# Mutating a nanobody against a bacterial nucleotidyl transferase domain

The target is a bacterial protein containing a polymerase nucleotidyl transferase domain. The site is a mostly helical surface that mixes hydrophobic and charged side chains.

Target sequence: MNKSEIIEILKTLKPQYQQEGMNIVGLFGSFARGEEKSDSDVDIVYEIEKGKTFSMFKYLKYLADLEKSLQHKVDLVRAETIKTDLKPYIYKDMIYV

Starting nanobody (VHH): QVQLQESGGGLVQAGGSLRLSCAASGNTFNILIMGWYRQAPGKERELVAGILTTGRTAYADSVKGRFTISRDNAKNTVYLQMNSLKPEDTAVYYCAVADDTGTNSGDDVDYWGQGTQVTVSS

A model of the two together, with the target as the first chain:
């Protein structure tokens, strides 16, 4: 699976998740750079709609759904918690969804 | 429809270890997430750790590196290995289960255990 296939799946899921206040922002990491290996994680930035609650169990439910849909291990990163010194590296190569 | 039975709680000195277990029975076919919450006196119930059927885990920051969650899918049992225990870990620990339902903004736990007391003395 390459970045184009991943982006198509994420675009399909985005409006469904957004109805629940979970917004997929983009793909970063090795898949976004075209440097992925067969065991590479799919790195995804997401954000939560202001005023919505987001528990660890809800995080795990989205993680499970994404891993099933993408057939890869997924790293979900919450935009609001990204350390300031890491932002340039994450957003530099990010493919927005 | 799902019954949860916790075990393994007790009294332990600070720095010690305990292992909690929670066995699920009944209609367990759609269980997706098993995990642990805790509630200390006068505090809100807080999430400690969760684990997917696939083995993916998540932990509260206060327990990372000290607690390890694991599960046995064949037995529908979740375990919490608690090491380097501190007095602030004293709480009733609740087994929590979510089945394979849609993701929504409501309560994410479908079934709760009755709780097991963990007391860490200084």
């Amino acid at each position: 699976m390459n970045k184009s296939e991943i982006i198509e799946i994420l675009k399909t899921l985005k409006p469904q998740y957004q109805q629940e206040g979970m917004n997929i922002v983009g793909l970063f990491g090795s898949f976004a750079r075209g440097e992925e290996k067969s065991d590479s994680d799919v790195d995804i930035v997401y954000e939560i709609e202001k005023g919505k609650t987001f528990s660890m169990f809800k995080y795990l439910k989205y993680l499970a759904d994404l891993e099933k849909s993408l057939q890869h291990k997924v790293d979900l990163v919450r935009a609001e918690t990204i350390k300031t010194d890491l932002k340039p590296y994450i957003y530099k190569d990010m493919i927005y969804v | 429809q799902v019954q949860l039975q916790e075990s393994g709680g007790g009294l332990v000195q600070a720095g010690g270890s305990l292992r909690l277990s929670c066995a699920a029975s009944g209609n367990t076919f759609n269980i997706l997430i098993m995990g642990w919450y805790r509630q200390a006196p006068g505090k809100e119930r807080e999430l400690v750790a969760g684990i997917l059927t696939t083995g993916r885990t998540a932990y509260a920051d206060s327990v990372k590196g000290r607690f390890t969650i694991s599960r046995d899918n064949a037995k529908n049992t979740v375990y919490l290995q608690m090491n380097s225990l501190k007095p602030e870990d004293t709480a009733v620990y609740y087994c929590a289960v979510a089945d394979d339902t849609g993701t929504n903004s409501g309560d994410d736990v479908d079934y709760w255990g009755q709780g097991t007391q963990v007391t860490v003395s200084s």

Numbering runs sequentially along each chain, without an antibody numbering scheme. The site centres on the target's helix from M56 to E67, with neighbouring loops, a strand and another helix around it. All structures and outcomes here are computed predictions, not laboratory measurements.

Each round mutates the running best, initially the starting nanobody, and is compared with it. Mutations always refer to the binder.

## Round 1: I33->T + T54->S + T57->S

Would these mutations leave the binder binding any differently from the running best?

Result: Yes, more weakly, by prediction. In CDR1, I33 lies against the target's F57, L60 and K61, whereas the smaller, polar threonine reaches only F57. The two CDR2 positions have marginal contact to begin with. Lost hydrophobic cover at 33 is the likeliest cause, though it is not isolated. The starting design stays.

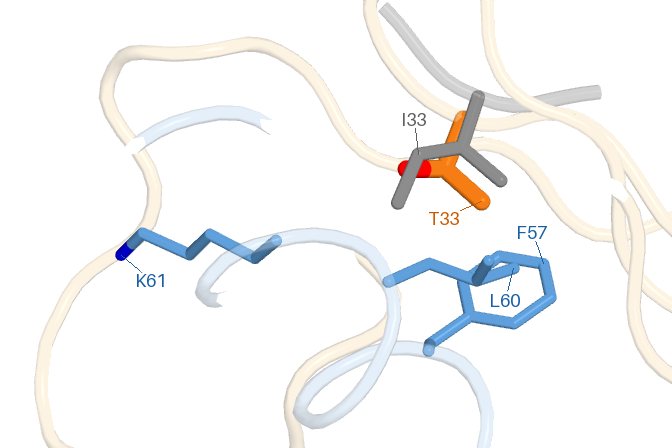
I33->T beside the target's F57, L60 and K61, with the old side chain gray, the new one orange and target residues blue. Here and below, any dashes link polar atoms that lie close in one sampled model; the text counts only contacts that most of the models share.

## Round 2: T103->L

What happens to binding when the binder carries T103->L?

Result: Predicted binding improves. This CDR3 threonine only grazes the target's E20, but leucine settles against Y17, K61, Y62 and D65. Tyrosine rings and the carbon stem of a lysine plausibly make a good seat for a hydrophobic side chain. The binder's D108 also gains a salt bridge to the target's K58. This becomes the running best.

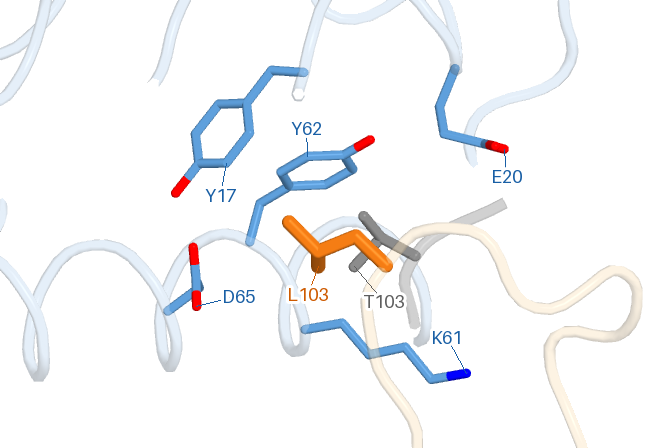
T103->L with the target's Y17, E20, K61, Y62 and D65.

## Round 3: I51->W + Y59->M + V109->R

Is this combination tolerated without loss of affinity?

Result: No, predicted affinity falls sharply, and no reliable pose emerges. Beforehand, CDR3's V109 rests on the target's F57, while CDR2's I51 and Y59 only brush the target. A long, charged arginine may fit poorly there, or tryptophan may distort CDR2; the effects cannot be separated. The mutations are dropped.

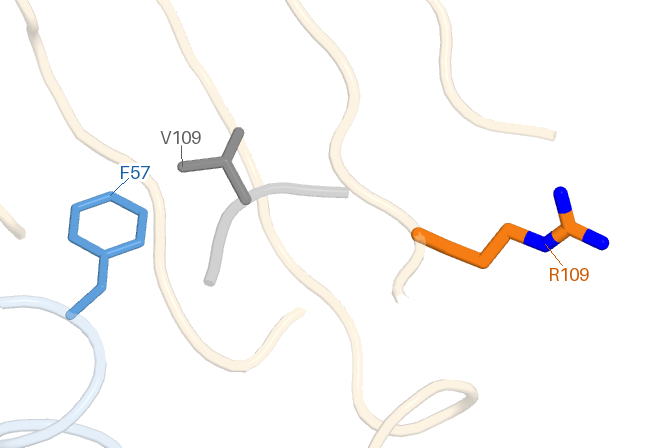
V109->R near the target's F57, with the variant laid onto the earlier design's pose.

## Round 4: L32->F + G35->S + L103->A + G106->R

In what direction, if any, would these mutations move binding?

Result: Steeply downward in the prediction. Alanine at 103 gives up leucine's seat and only skims the target's K61. In CDR1, F32 keeps the target's A64 but loses K61. Neither S35 nor R106 makes lasting contact, and the binder's Y37 and A96 leave the target's F57. Shrinking L103 probably contributes, given round 2. None is kept.

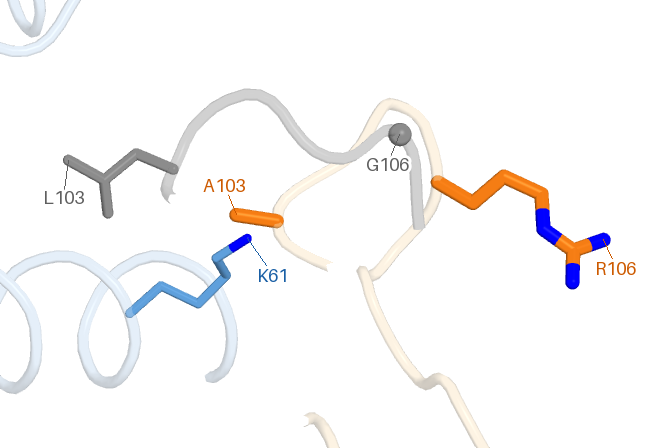
L103->A + G106->R with the target's K61, the old binder laid onto the new pose.

## Round 5: A98->S

Is it true that A98->S would impair recognition of the target?

Result: Not true; predicted recognition stays steady. Serine preserves this CDR3 position's contact with the target's F57 and adds a hydrogen bond to K61. The bond may merely repay the cost of taking both groups out of water. The running best is unchanged.

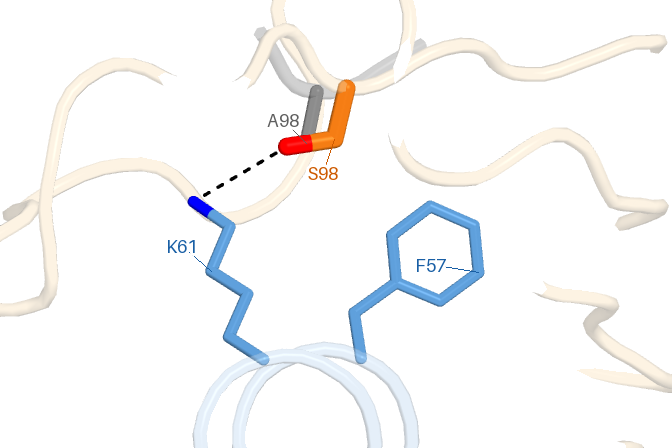
A98->S with the target's F57 and K61.

## Round 6: T53->P + A98->S + V109->A

Would this trio make the binder bind any differently?

Result: Yes, it is expected to bind more strongly. S98 again hydrogen-bonds to the target's K61, A109 still meets F57, and CDR2's position 53 has no stable contact before or after. The backbone of the binder's L103 gains a hydrogen bond to the target's K58, while D108 loses its salt bridge there. Since A98->S alone is neutral, the gain probably needs at least one of the others, perhaps proline stiffening its loop. All three carry forward.

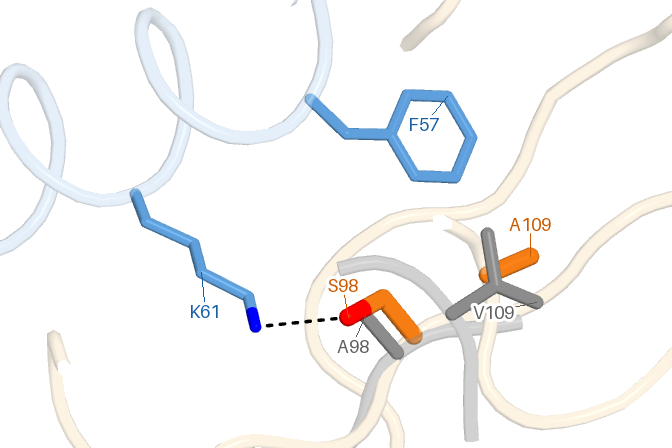
A98->S + V109->A with the target's F57 and K61.

## Round 7: L52->F

What happens to binding with L52->F?

Result: Predicted binding deteriorates badly, and the complex can no longer be modelled with confidence. CDR2's L52 fits against the target's L60 and A64, a turn apart on the helix. Phenylalanine is also hydrophobic, so its larger, rigid ring is the likely problem. Leucine stays.

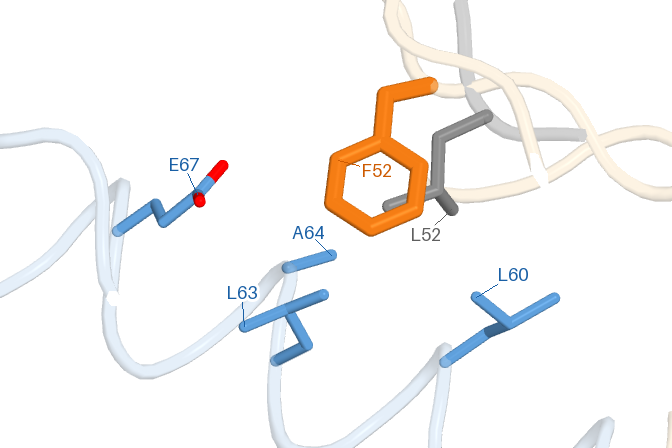
L52->F with the target's L60, L63, A64 and E67.

## Round 8: Y59->P

Is the binder's Y59->P tolerated without loss of affinity?

Result: No, much of the predicted affinity is lost. Either side chain only grazes the target's M56, but the neighbours shift: the binder's A58 leaves the target's Y59, and its R56 stops lying against E67. Proline lacks a backbone NH and may distort this stretch of CDR2. It is discarded.

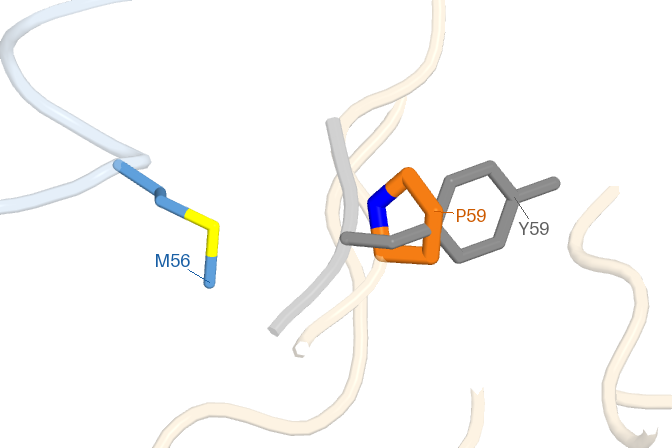
The binder's Y59->P beside the target's M56.

## Round 9: L32->F + I33->V + Y59->F + D107->G

Which way, if any, would these mutations move binding?

Result: Neither way; predicted binding stays put. V33 retains isoleucine's contacts with the target's F57, L60 and K61, and F32 adds A64 to K61. The binder's F59 brushes M56 as tyrosine does. In CDR3, G107 forfeits hydrogen bonds to the target's T53 and S55. Gains and losses may cancel, and the running best stands.

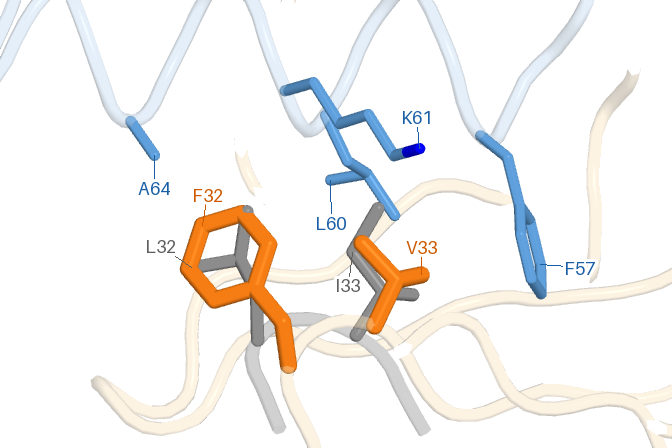
I33->V + L32->F with the target's F57, L60, K61 and A64.

## Round 10: I33->Y + A96->L + S105->Y

Is it true that these mutations would impair recognition?

Result: True, and severely, according to the prediction. Y33 touches the target's F57 but loses L60 and K61. In CDR3, L96 meets F57 more fully than alanine does, and Y105 makes only glancing contacts. The binder's L103 comes away from the target's Y17 and Y62, suggesting that the added bulk displaces the loop. The set is dropped.

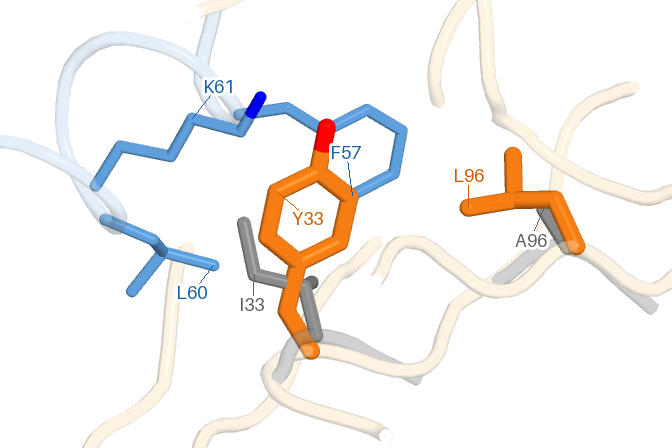
I33->Y + A96->L with the target's F57, L60 and K61.

## Round 11: I33->L

Would I33->L leave the binder binding any differently?

Result: Yes, far more weakly, by prediction. Leucine touches the same target residues, F57, L60 and K61, and only the backbone hydrogen bond from the binder's L103 to K58 disappears. The contacts do not explain so large a drop. Position 33 may need a hydrophobic side chain branched next to the backbone, like isoleucine or valine. Isoleucine stays.

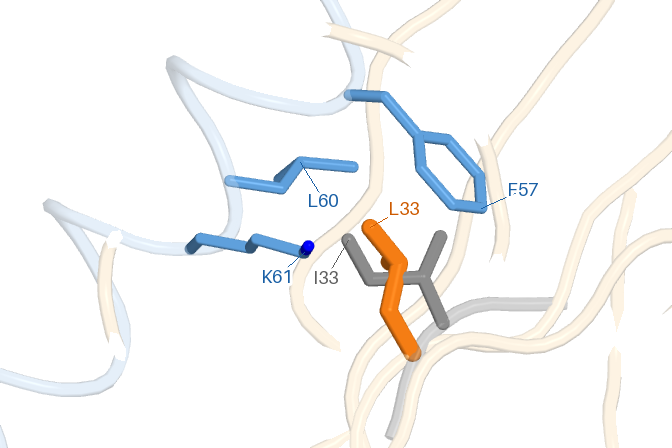
I33->L with the target's F57, L60 and K61.

## Round 12: N104->K

What happens to binding when CDR3 carries N104->K?

Result: Predicted binding stays about level. Lysine lies against the target's E20 just as asparagine does, and no salt bridge appears. Opposite charges in proximity seem insufficient here. The mutation is not retained.

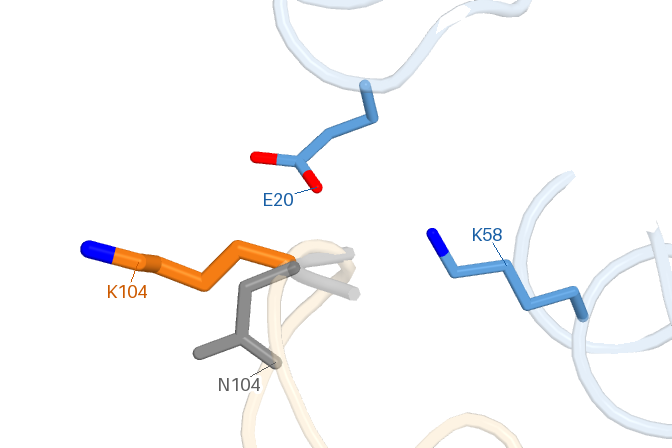
N104->K with the target's E20 and K58.

## Round 13: L52->R + R56->H + A58->L + S105->K

Are these mutations tolerated without loss of affinity?

Result: No, predicted affinity collapses, leaving no dependable pose. In the running best, L52 and A58 flank the target's L60, while R56 forms a salt bridge with E67 and a hydrogen bond to the backbone of V74. S105 is peripheral. Charge at 52, bulk at 58 or the shorter, mostly neutral histidine at 56 could each disrupt CDR2's fit. Nothing carries forward.

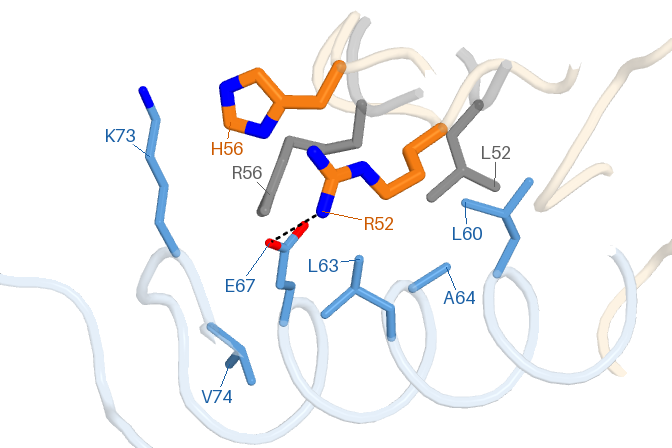
R56->H + L52->R with the target's L60, L63, A64, E67, K73 and V74.

## Round 14: S98->Y + L103->F + D107->N

In what direction, if any, would these CDR3 mutations move binding?

Result: Far downward, as computed. F103 keeps the target's K61 and Y62 but trades Y17 and D65 for E20 and K58. Y98 touches F57 and K61 without serine's hydrogen bond. N107 still bonds to the target's T53 but loses the backbone bond to S55. The new rings may be too large, though no single mutation can be blamed. All are dropped.

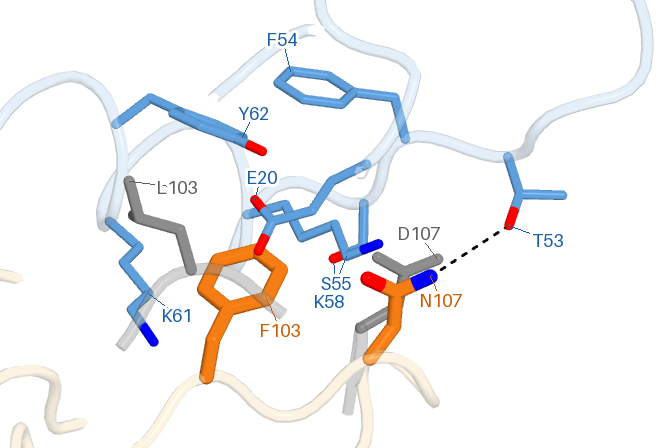
L103->F + D107->N with the target's E20, T53, S55, K58, K61 and Y62.

## Round 15: L32->R + L52->F + Y59->F + D99->Q

Is it true that this set would impair recognition?

Result: True; predicted recognition suffers greatly, and the binder's placement becomes uncertain. L52->F does this alone in round 7, so it could account for the outcome. R32 also puts a positive charge where leucine meets the target's K61. Positions 59 and 99 start with only faint contacts. The running best remains.

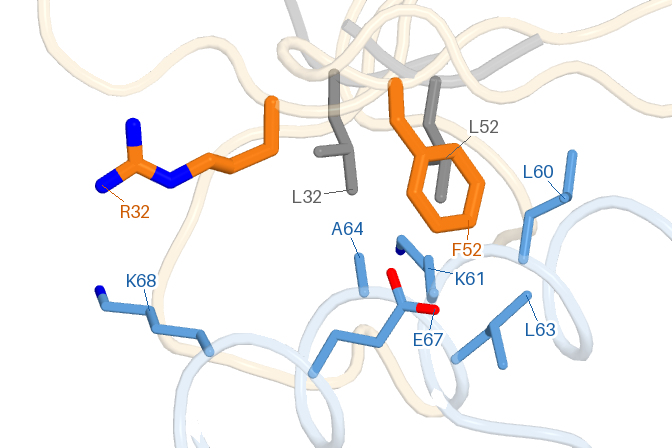
L52->F + L32->R with the target's L60, K61, L63, A64, E67 and K68.

## Round 16: L52->K + Y59->D + V97->G + D107->N

Would these mutations leave the binder binding any differently?

Result: Yes, it is predicted to bind much more weakly, with no trustworthy pose. Lysine brings charge to leucine's hydrophobic contact with the target's L60 and A64. The binder's Y59 and V97 hardly reach the target but may support the fold, and D107 bonds to the target's T53 and S55. With several possible causes, the set is discarded.

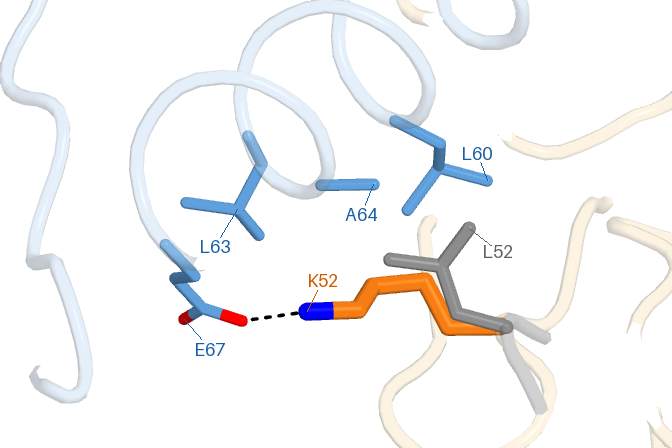
L52->K with the target's L60, L63, A64 and E67.

## Round 17: F29->S + S98->V + D99->L + S105->E

What happens to binding when the binder carries this set?

Result: Predicted binding improves. V98 gives up serine's hydrogen bond to the target's K61 and offers F57 a compact hydrophobic partner. Where S105 only grazes the target's K58, E105 makes a backbone hydrogen bond, and its negative charge may suit the lysine. S29 and L99 make no persistent contact. The binder's Y37 regains F57, while I33 loses K61. The credit cannot be divided, and all four enter the running best.

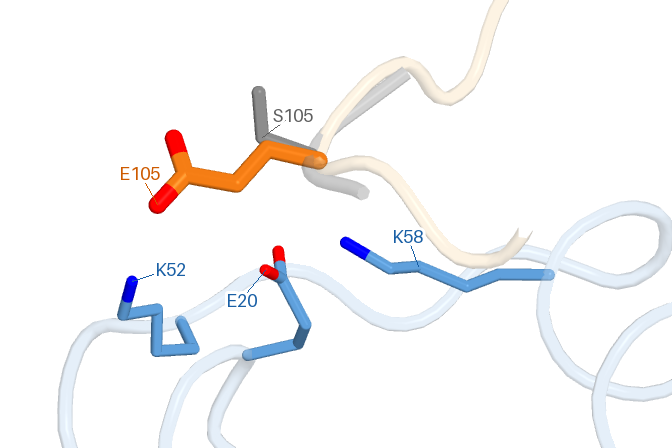
S105->E with the target's E20, K52 and K58.

## Round 18: G50->H + T57->L + A58->L

Are these CDR2 mutations tolerated without loss of affinity?

Result: No, the predicted loss is large. A58 nestles against the target's M56, Y59 and L60, whereas leucine only skims L60 and L63. H50 presses on L60, which glycine just brushes, and L57 has no lasting contact. The binder's I33 and L47 both lose the target's F57. Extra bulk probably pushes the binder into a different pose. None is kept.

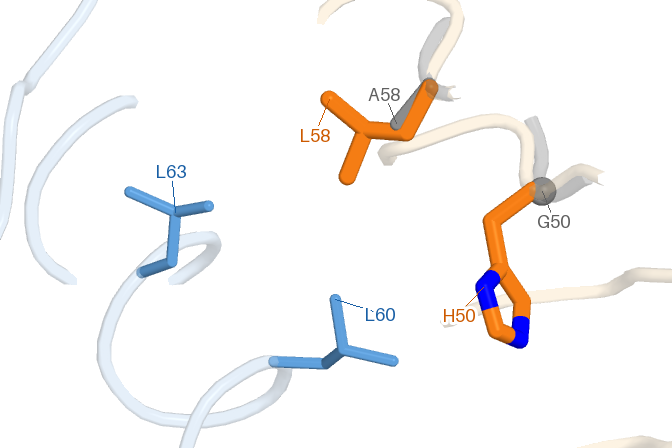
A58->L + G50->H with the target's L60 and L63, the old binder laid onto the new pose.

## Round 19: L52->K

Which way, if any, would L52->K alone move binding?

Result: Sharply downward in the prediction, with no convincing pose. Lysine likely cannot replace leucine against the target's L60 and A64 without burying its charge. Together with L52->F, this suggests that both shape and hydrophobicity matter here. Leucine is retained.

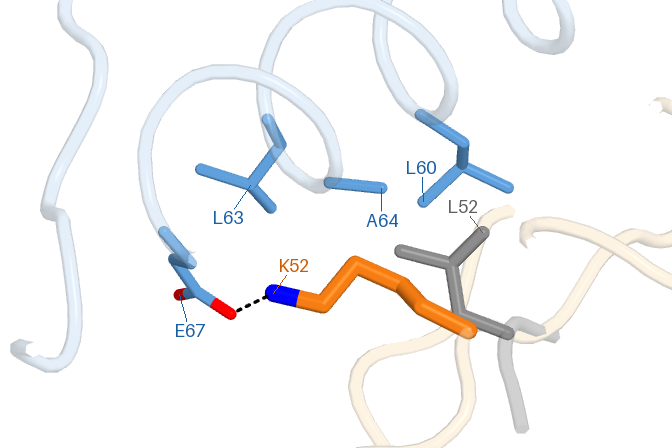
L52->K with the target's L60, L63, A64 and E67.

## What this target wants from a binder

The best design comes from round 17 and carries F29->S + T53->P + A98->V + D99->L + T103->L + S105->E + V109->A. It is predicted to bind far better than the start, with a confidently modelled interface.

Final sequence: QVQLQESGGGLVQAGGSLRLSCAASGNTSNILIMGWYRQAPGKERELVAGILPTGRTAYADSVKGRFTISRDNAKNTVYLQMNSLKPEDTAVYYCAVVLDTGLNEGDDADYWGQGTQVTVSS

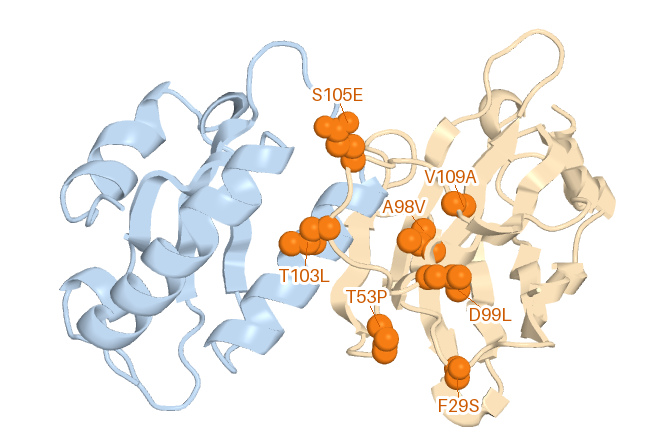
The final complex, with the target pale blue, the binder pale orange and side chains that differ from the start as orange spheres.

The predictions favor close hydrophobic cover of the target's helix. Its F57 is surrounded by the binder's I33, A96 and V98 and the framework residues Y37 and L47, while its L60 meets I33, L52 and A58. Keep leucine at 52 and isoleucine at 33, where valine may also serve. Small residues appear to suit 50, 58, 96 and 98, although that evidence comes mostly from combined mutations. Leucine at 103, against the target's Y17, K61, Y62 and D65, gives the only predicted gain traced to a single mutation.

Polar contacts border this core: the binder's R56 with the target's E67 and V74, E105 with K58, and D107 with T53. Their separate value is untested, and an added hydrogen bond need not help.

The predictions argue against a ring or positive charge at the binder's 52, leucine at 33, proline at 59, and bulky additions around the target's F57 and L60.